# Minibinder design against NuoE

The target is NADH-quinone oxidoreductase subunit NuoE from Desulfobacterales.

Target sequence: MMLSHPDITPDMVRQIDEIIETHKNTPGAVIPVLRMSQDTVGYLPVELIDYISRGLNIARSNVYGVATFYSLFSLTPRGRHIIRACMGTACYVKGGKEVVDRISRTYGINPGETTEDRRFSLEAVRCLGACGLAPVVVVDQDTYGGVKPDRALEILEKYE

Starting binder sequence: GARRFLREQARELQEAVDSGDPERMREVGIRIMERYKRFVRENAGSEELNEEILARLIELYPALMEAMAVDTFSEEERRKMEEEMKEKLRELQ

Folding the sequences together gives this model.
Amino acid sequence: MMLSHPDITPDMVRQIDEIIETHKNTPGAVIPVLRMSQDTVGYLPVELIDYISRGLNIARSNVYGVATFYSLFSLTPRGRHIIRACMGTACYVKGGKEVVDRISRTYGINPGETTEDRRFSLEAVRCLGACGLAPVVVVDQDTYGGVKPDRALEILEKYE
Amino acid sequence: GARRFLREQARELQEAVDSGDPERMREVGIRIMERYKRFVRENAGSEELNEEILARLIELYPALMEAMAVDTFSEEERRKMEEEMKEKLRELQ
Repeated sequence: MMLSHPDITPDMVRQIDEIIETHKNTPGAVIPVLRMSQDTVGYLPVELIDYISRGLNIARSNVYGVATFYSLFSLTPRGRHIIRACMGTACYVKGGKEVVDRISRTYGINPGETTEDRRFSLEAVRCLGACGLAPVVVVDQDTYGGVKPDRALEILEKYE
Repeated sequence: GARRFLREQARELQEAVDSGDPERMREVGIRIMERYKRFVRENAGSEELNEEILARLIELYPALMEAMAVDTFSEEERRKMEEEMKEKLRELQ
């Protein structure tokens, strides 16, 4: 069966076919195949999950179950910039929810989503390892502490 | 019945994960996967595979895949995935 998706090139299909062929007789093949396919395409659109299911001869619900269970996998396009906002107890007490809510409202995305223009992906995480600086927002590799909602928007405007 | 089967598989897998031994995790995962396949095959179309049981089978499946693929992860990746898996296995027991 042919794999057709706007984000999946013929060269990517060739790579995905090779990944499937290499792993199809390996116990636990679903996870390495999903991981390597995600590395190739950038995320796991449902069309790709369906293709992997058929290529491995494994029920779609099981492949989808793995893809949705682990936070390692993403079924939505990856934005050019990844916003990681702390929703842990310390950050919540210091206003982290308000920061996440402001970002969500301004860019029209909830945690786990990516903007239509693929500028931002928003992730709400429990701990960023910098709880002493709460509320913490990380954009790509840049860490910002003590972030208030207006400041978060100012920071994000710098990321095209 | 089916609930007991699932609970027993989740417990056995949990014990293998708790051992910290990748070889044991892989071997136990393979054995449970064989039982999983046989259970599904033997109960296809029966009342044993109702919606509740199917959902639990689907929830167990990622943990089986992780255990069988344990050698393909770095230790950091394994640690992250194991945290998510241990919580689910506890819920299935």

Every structure and binding outcome here is a prediction from a modelled interface, not a measurement.

## Step 1: P62A

The P62A variant, set against the starting design, is predicted to be a much stronger binder. In binder helix 3, proline lies against target V66, F69 and Y70. Alanine gives up the packing on Y70 but keeps the other two contacts and a backbone hydrogen bond to Y70. Binder I58, A69 and F73 also gain contacts with target G65, I31 and R35, respectively, suggesting that the small, helix-friendly residue lets the binder settle more snugly. This variant becomes the parent, the design on which further swaps are made.

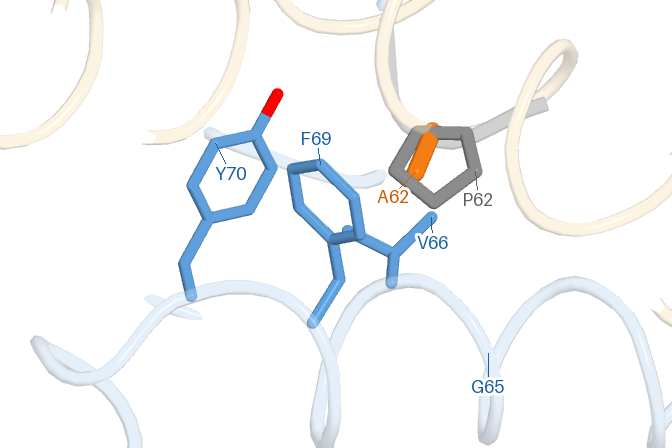
P62A beside target G65, V66, F69 and Y70, with the old side chain in gray, the new one in orange and target residues in blue. These views use one predicted model apiece and draw its polar contacts as dashes; some don't hold up in repeat predictions, and the text doesn't count them.

## Step 2: Y61M

With Y61M, the complex is expected to be far less stable. In the parent, this helix 3 tyrosine rests on target N62 and V66; with methionine, no reliable binding arrangement emerges. A flexible chain may be a poor substitute for the broad, rigid ring. Tyrosine stays.

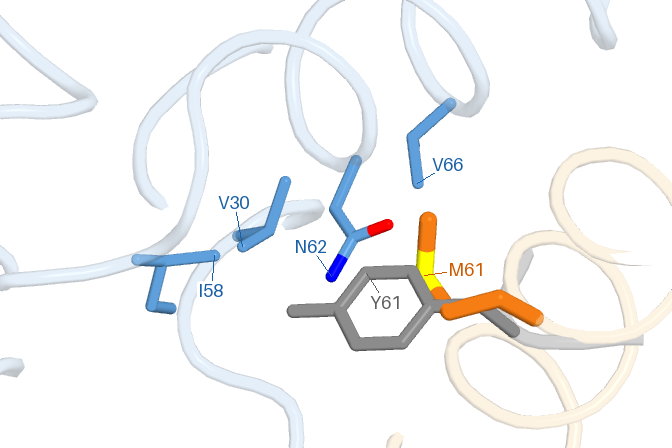
Y61M with target V30, I58, N62 and V66.

## Step 3: E77Y

The sequence containing E77Y is predicted to bind much more loosely. Binder E77, in helix 4, forms a salt bridge with target R35 and touches L72. Tyrosine cannot supply the negative charge, which plausibly explains why the variant has no dependable placement on the target. The swap is dropped.

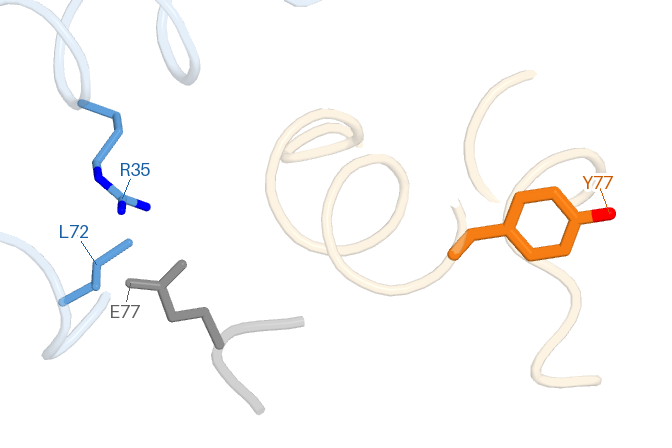
E77Y overlaid on the parent's pose, with target R35 and L72.

## Step 4: R26Y

Compared with the parent, R26Y is modelled as a far weaker binder. Binder R26, in helix 2, has no persistent contact with the target, yet the variant's binding mode becomes uncertain. The contacts do not explain this loss, and the parent is unchanged.

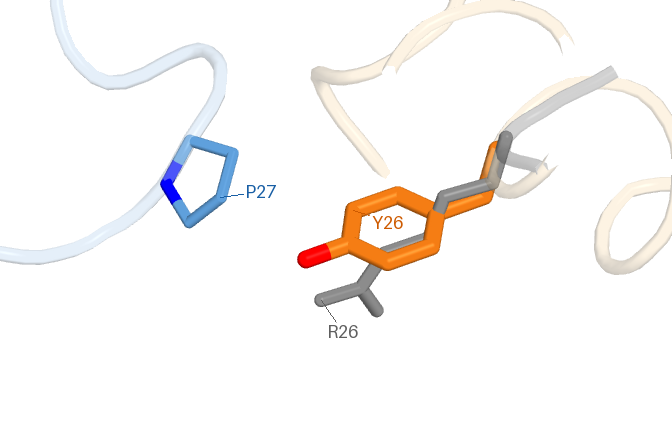
R26Y with target P27.

## Step 5: M65Q+M68Y+K88Y

If the binder acquires M65Q+M68Y+K88Y, the predicted complex is much less stable. In helix 3, binder M65 covers target G28, V30 and I31, and binder M68 meets target P27 and G28. In helix 4, binder K88 leans on target F69. The variant cannot be placed with confidence, and no single swap can be blamed. None is kept.

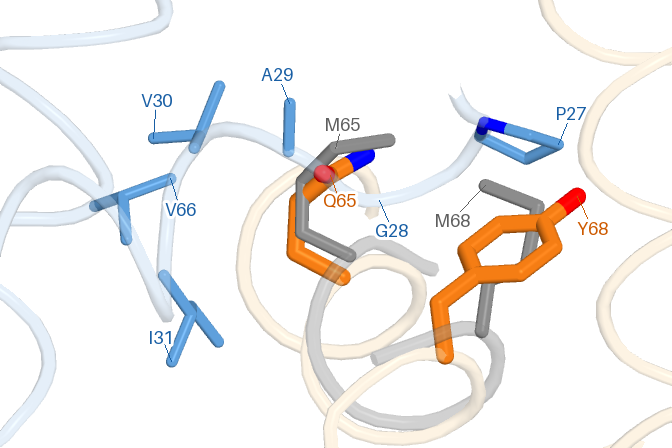
M65Q and M68Y with target P27 through I31 and V66.

## Step 6: Y36H+Y61H+A62W

The design carrying Y36H+Y61H+A62W is computed to hold the target far more loosely. Binder Y36, in helix 2, only grazes target N62, whereas binder Y61 and A62 together cover target N62, V66 and F69. Tryptophan may crowd the alanine's site, and histidine offers less packing surface than tyrosine, but these effects are not separated here. No convincing complex results, and the parent stands.

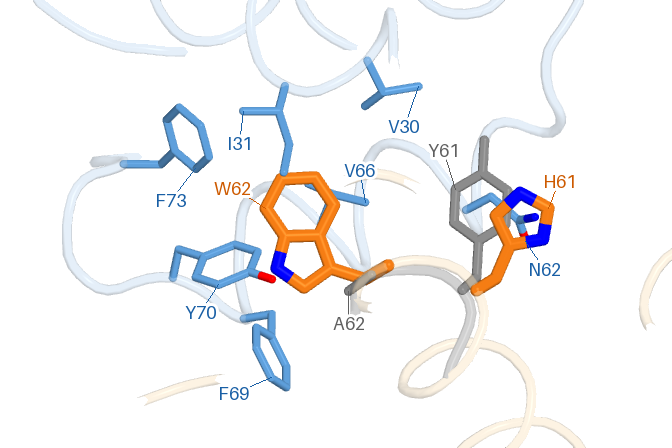
A62W and Y61H overlaid on the parent's pose, with target residues including N62, V66, F69 and Y70.

## Step 7: F73Q+E84M+M85F

The F73Q+E84M+M85F variant is a much weaker predicted binder than the parent. Binder F73 reaches from a loop to target I31, R35 and L72. In helix 4, binder E84 lies against target Y70 and hydrogen-bonds to S71, while binder M85 only brushes target F69 and Y70. Losing the loop's ring or the glutamate's hydrogen bonds could each matter, but the variant's contacts are too uncertain to tell. All three swaps are discarded.

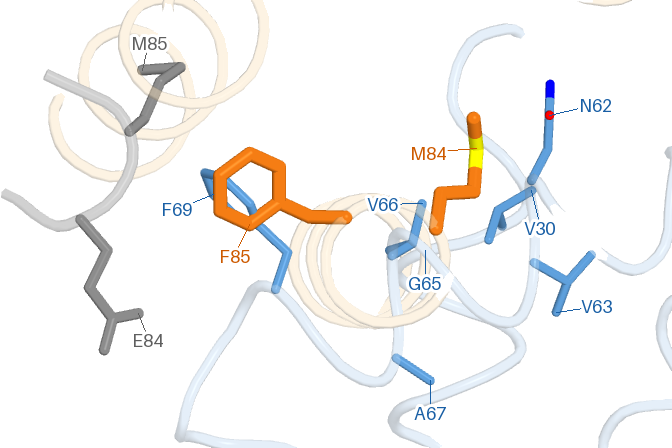
E84M and M85F superimposed on the parent's pose, with target residues including V30, N62, V66 and F69.

## Step 8: I30K+M68I+F73Y

With I30K+M68I+F73Y, the complex is expected to be far less stable. Binder I30, in helix 2, and M68 both touch target P27, while binder F73 sits against target I31, R35 and L72. The swaps bring a charge, a branched chain and a hydroxyl to these packing sites, and any of them might interfere. The variant has no well-defined bound position and is set aside.

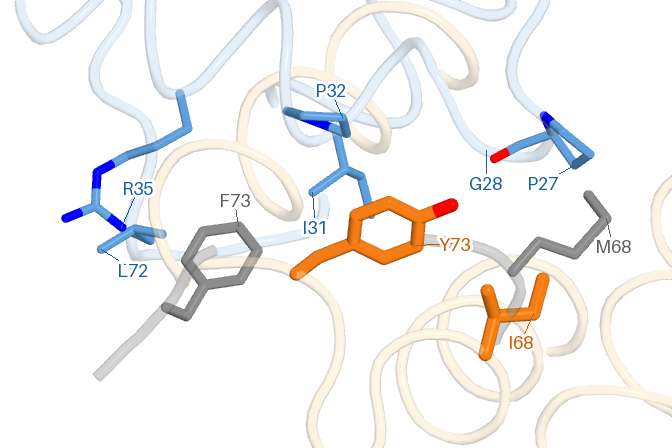
F73Y and M68I overlaid on the parent's pose, with target P27, G28, I31, P32, R35 and L72.

## Step 9: A62M

The sequence containing A62M is predicted to bind much more loosely. Binder A62 fits against target V66 and F69, with its backbone close enough to hydrogen-bond to target Y70. Methionine yields no reliable fit, probably because such a close approach leaves little room for a long side chain. Alanine stays.

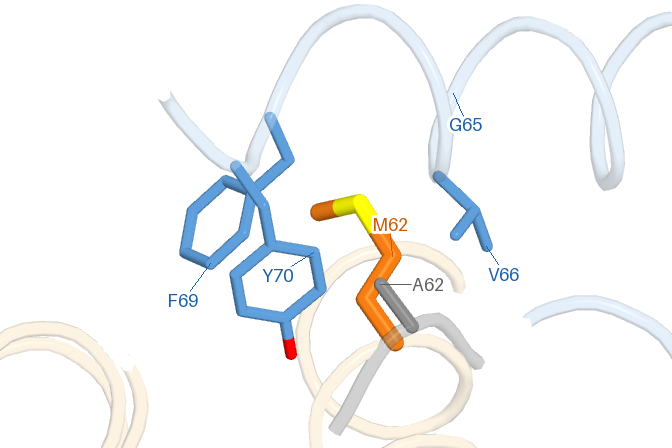
A62M with target G65, V66, F69 and Y70.

## Step 10: V70K

Set against the parent, V70K is predicted to be a stronger binder. Neither valine nor lysine at this binder loop position makes a lasting contact with the target, so the contacts do not account for the gain. Lysine may simply suit a solvent-facing site better. V70K joins P62A in the parent.

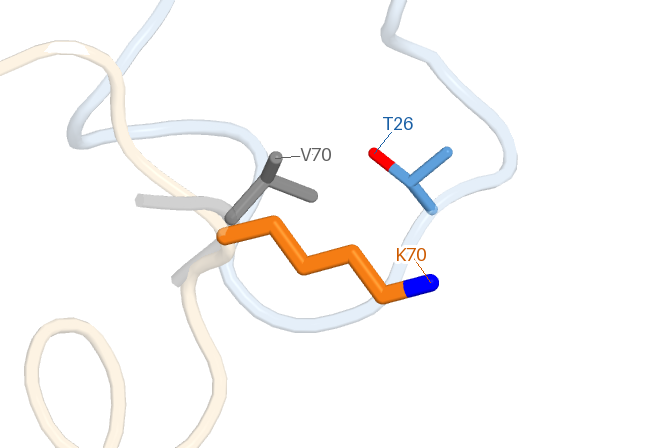
Binder swap V70K with target T26.

## Step 11: E66R

Once the binder acquires E66R, the modelled complex is much less stable. Binder E66, in helix 3, both hydrogen-bonds to target Y70 and packs against it. With arginine, the binder finds no trustworthy position. Its longer, positively charged side chain may be hard to accommodate beside that ring. The swap is not kept.

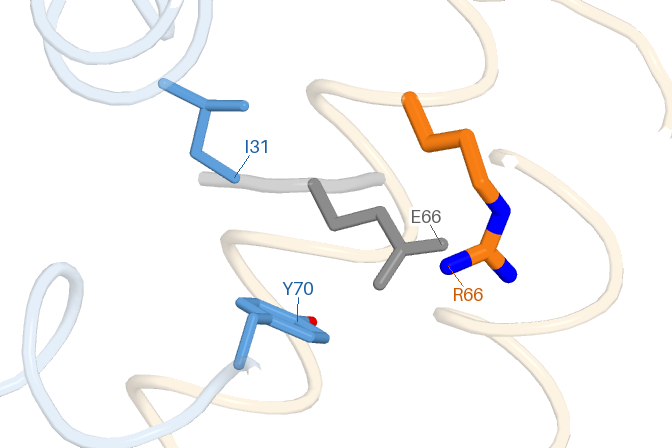
E66R with target I31 and Y70.

## Step 12: I30A

The design carrying I30A is predicted to bind about as tightly as the parent. Isoleucine in binder helix 2 touches target P27, and alanine no longer maintains that contact. This packing therefore seems to contribute little. With no clear gain, the parent keeps I30.

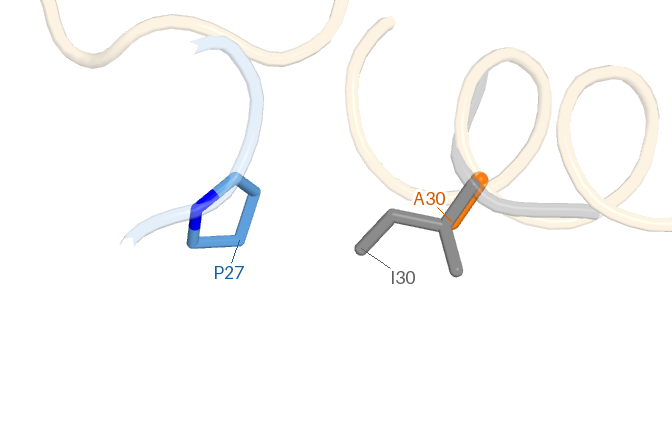
I30A with target P27.

## Step 13: I58F+A69L+K80E

The I58F+A69L+K80E variant is computed to be a far weaker binder than the parent. Binder I58, in helix 3, rests on target S61 and G65; binder A69, in the loop, meets target I31; and binder K80, in helix 4, just skims target S71. Two swaps add bulk at existing contacts and the third reverses a charge. Crowding is possible, but the variant gives no dependable structure to confirm it. The parent stands.

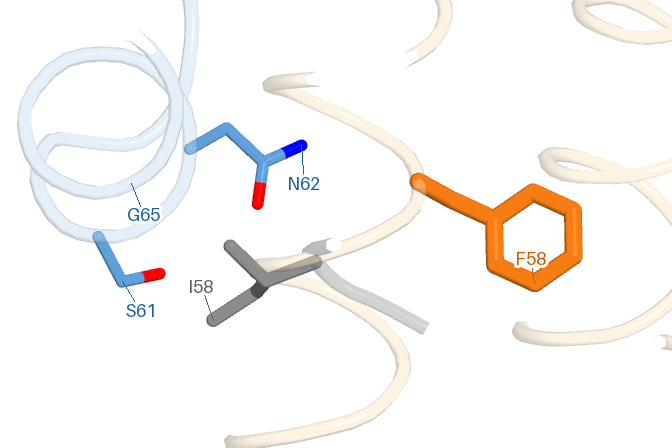
I58F superimposed on the parent's pose, with target S61, N62 and G65.

## Step 14: E59K

With E59K, the complex is expected to be less stable. Both glutamate and lysine at this binder helix 3 position lie against target F69, so the contacts alone do not explain the decline. The charge reversal may be unfavorable, and glutamate is retained.

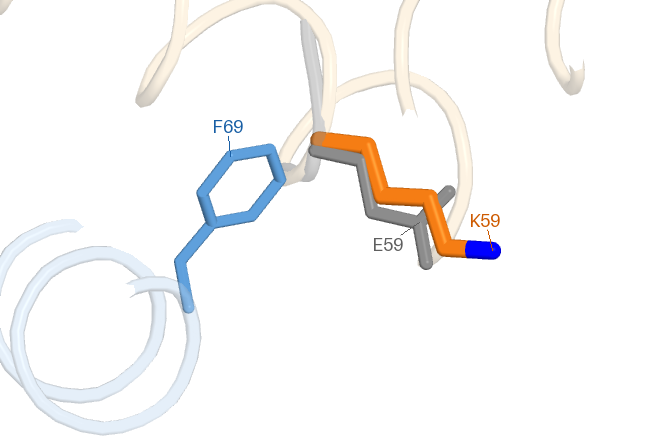
E59K with target F69.

## Step 15: E84K

The sequence containing E84K is modelled as binding far more loosely. Binder E84 touches target Y70 and makes hydrogen bonds to both the backbone and side chain of target S71. Lysine cannot accept hydrogen bonds as a carboxylate does, a likely reason that no clear binding mode remains. The swap is dropped.

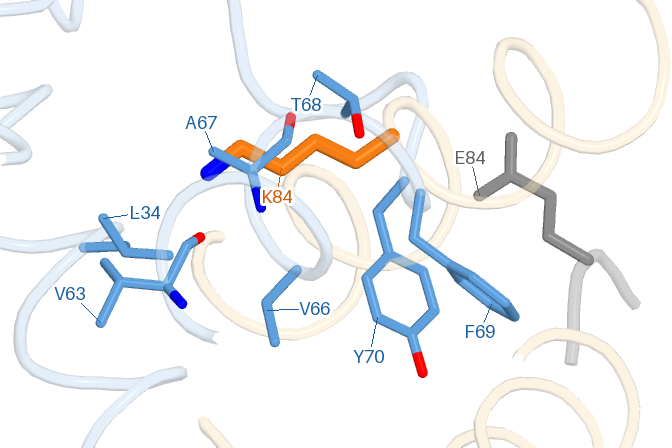
E84K overlaid on the parent's pose, with target L34, V63 and V66 through Y70.

## Step 16: E84Y

Against the parent, E84Y is a much weaker predicted binder, with an uncertain position on the target. Tyrosine can hydrogen-bond, but one hydroxyl on a bulky ring probably cannot reproduce glutamate's two bonds to target S71. Together with E84K, this points to a need for the carboxylate's shape or charge. Binder E84 stays.

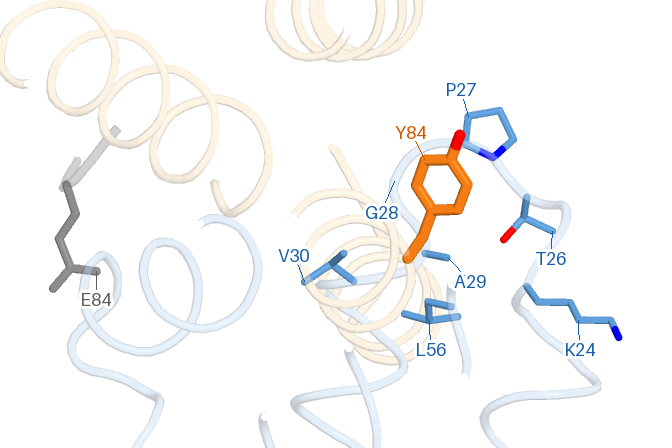
E84Y superimposed on the parent's pose, with target K24, T26 through V30 and L56.

## Step 17: A62Y

If the binder acquires A62Y, the predicted complex is far less stable. Alanine's close fit against target V66 and F69 gives way to a complex that cannot be modelled reliably. As with methionine, and consistent with the tryptophan-containing variant, the side chain appears too large for the site. The parent keeps A62.

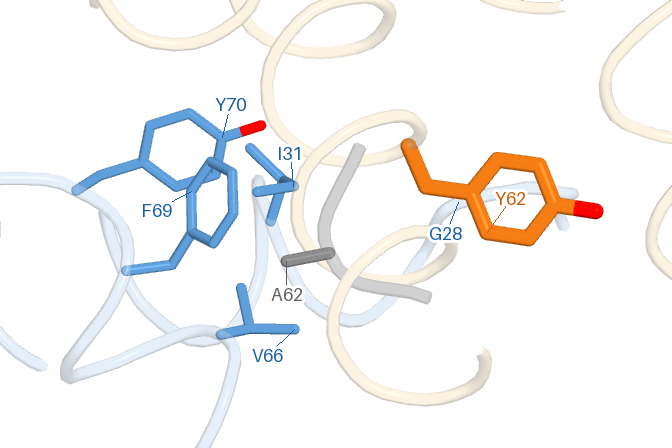
A62Y overlaid on the parent's pose, with target G28, I31, V66, F69 and Y70.

## Step 18: V17L+M65E+E66M

The design carrying V17L+M65E+E66M is predicted to bind more tightly. Binder E65 keeps methionine's packing on target G28, V30 and I31, adds target V66, and forms hydrogen bonds to the backbone of target A29 and V30. These residues begin a helix, where free backbone NH groups typically welcome a carboxylate.

Binder M66 loses glutamate's hydrogen bond to target Y70 but still lies against that residue and now reaches target I31, a sensible setting for a nonpolar chain. Position 17, in binder helix 1, has no sustained target contact before or after. The new contacts plausibly explain the gain, though no swap is tested alone. All three are carried forward.

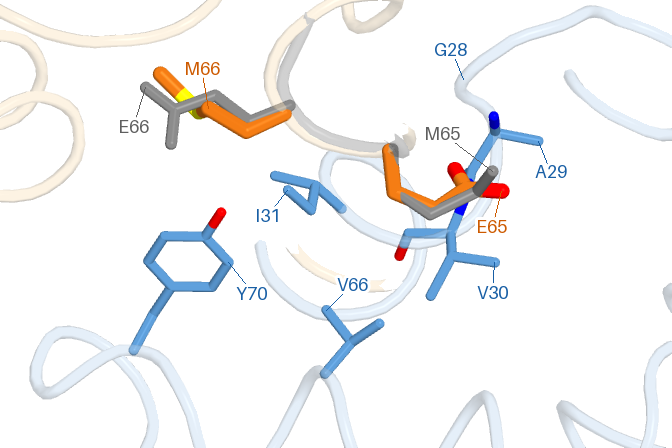
M65E and E66M with target G28, A29, V30, I31, V66 and Y70.

## The resulting design

The best design overall is V17L+P62A+M65E+E66M+V70K. Its interface is modelled with confidence, and it is predicted to bind much more strongly than the starting design.

Final binder sequence: GARRFLREQARELQEALDSGDPERMREVGIRIMERYKRFVRENAGSEELNEEILARLIELYAALEMAMAKDTFSEEERRKMEEEMKEKLRELQ

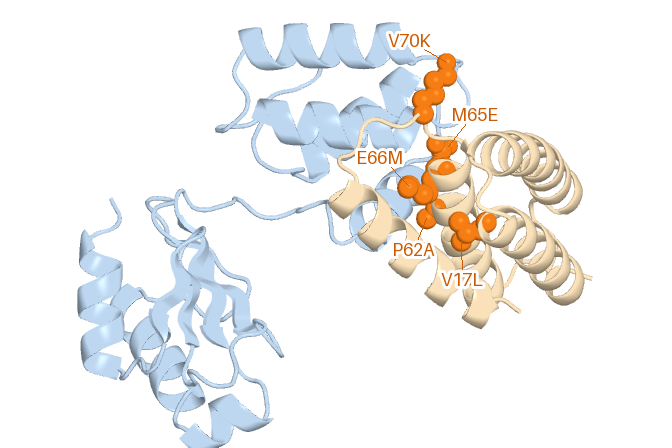
The whole final complex, with the target in pale blue, the binder in pale orange and side chains that differ from the start as orange spheres.

## What this target wants from a binder

The predictions favor a binder that lays helix 3 across target V30, I31, V66, F69 and Y70. Binder position 62 does best small, with alanine well ahead of proline, methionine and tyrosine, while position 61 prefers its aromatic ring to methionine. Binder E65 and M66, favored as part of a joint change, supply hydrogen bonds to the target's A29 and V30 backbone and nonpolar packing on its I31 and Y70.

In binder helix 4, the predictions favor two glutamates: E77 for the salt bridge to target R35, and E84 for hydrogen bonds to target S71. Nearby, the nonpolar binder residues F73 and M81 cover target I31 and L72, although neither is tested alone. Binder position 30 tolerates alanine, and loop position 70 favors lysine over valine without a steady contact.

The models argue against bulk at binder position 62, against giving up the carboxylates at 77 and 84, and against lysine at 59 or arginine at 66. They also disfavor R26Y, so a binder position without steady target contacts should not be assumed free to change.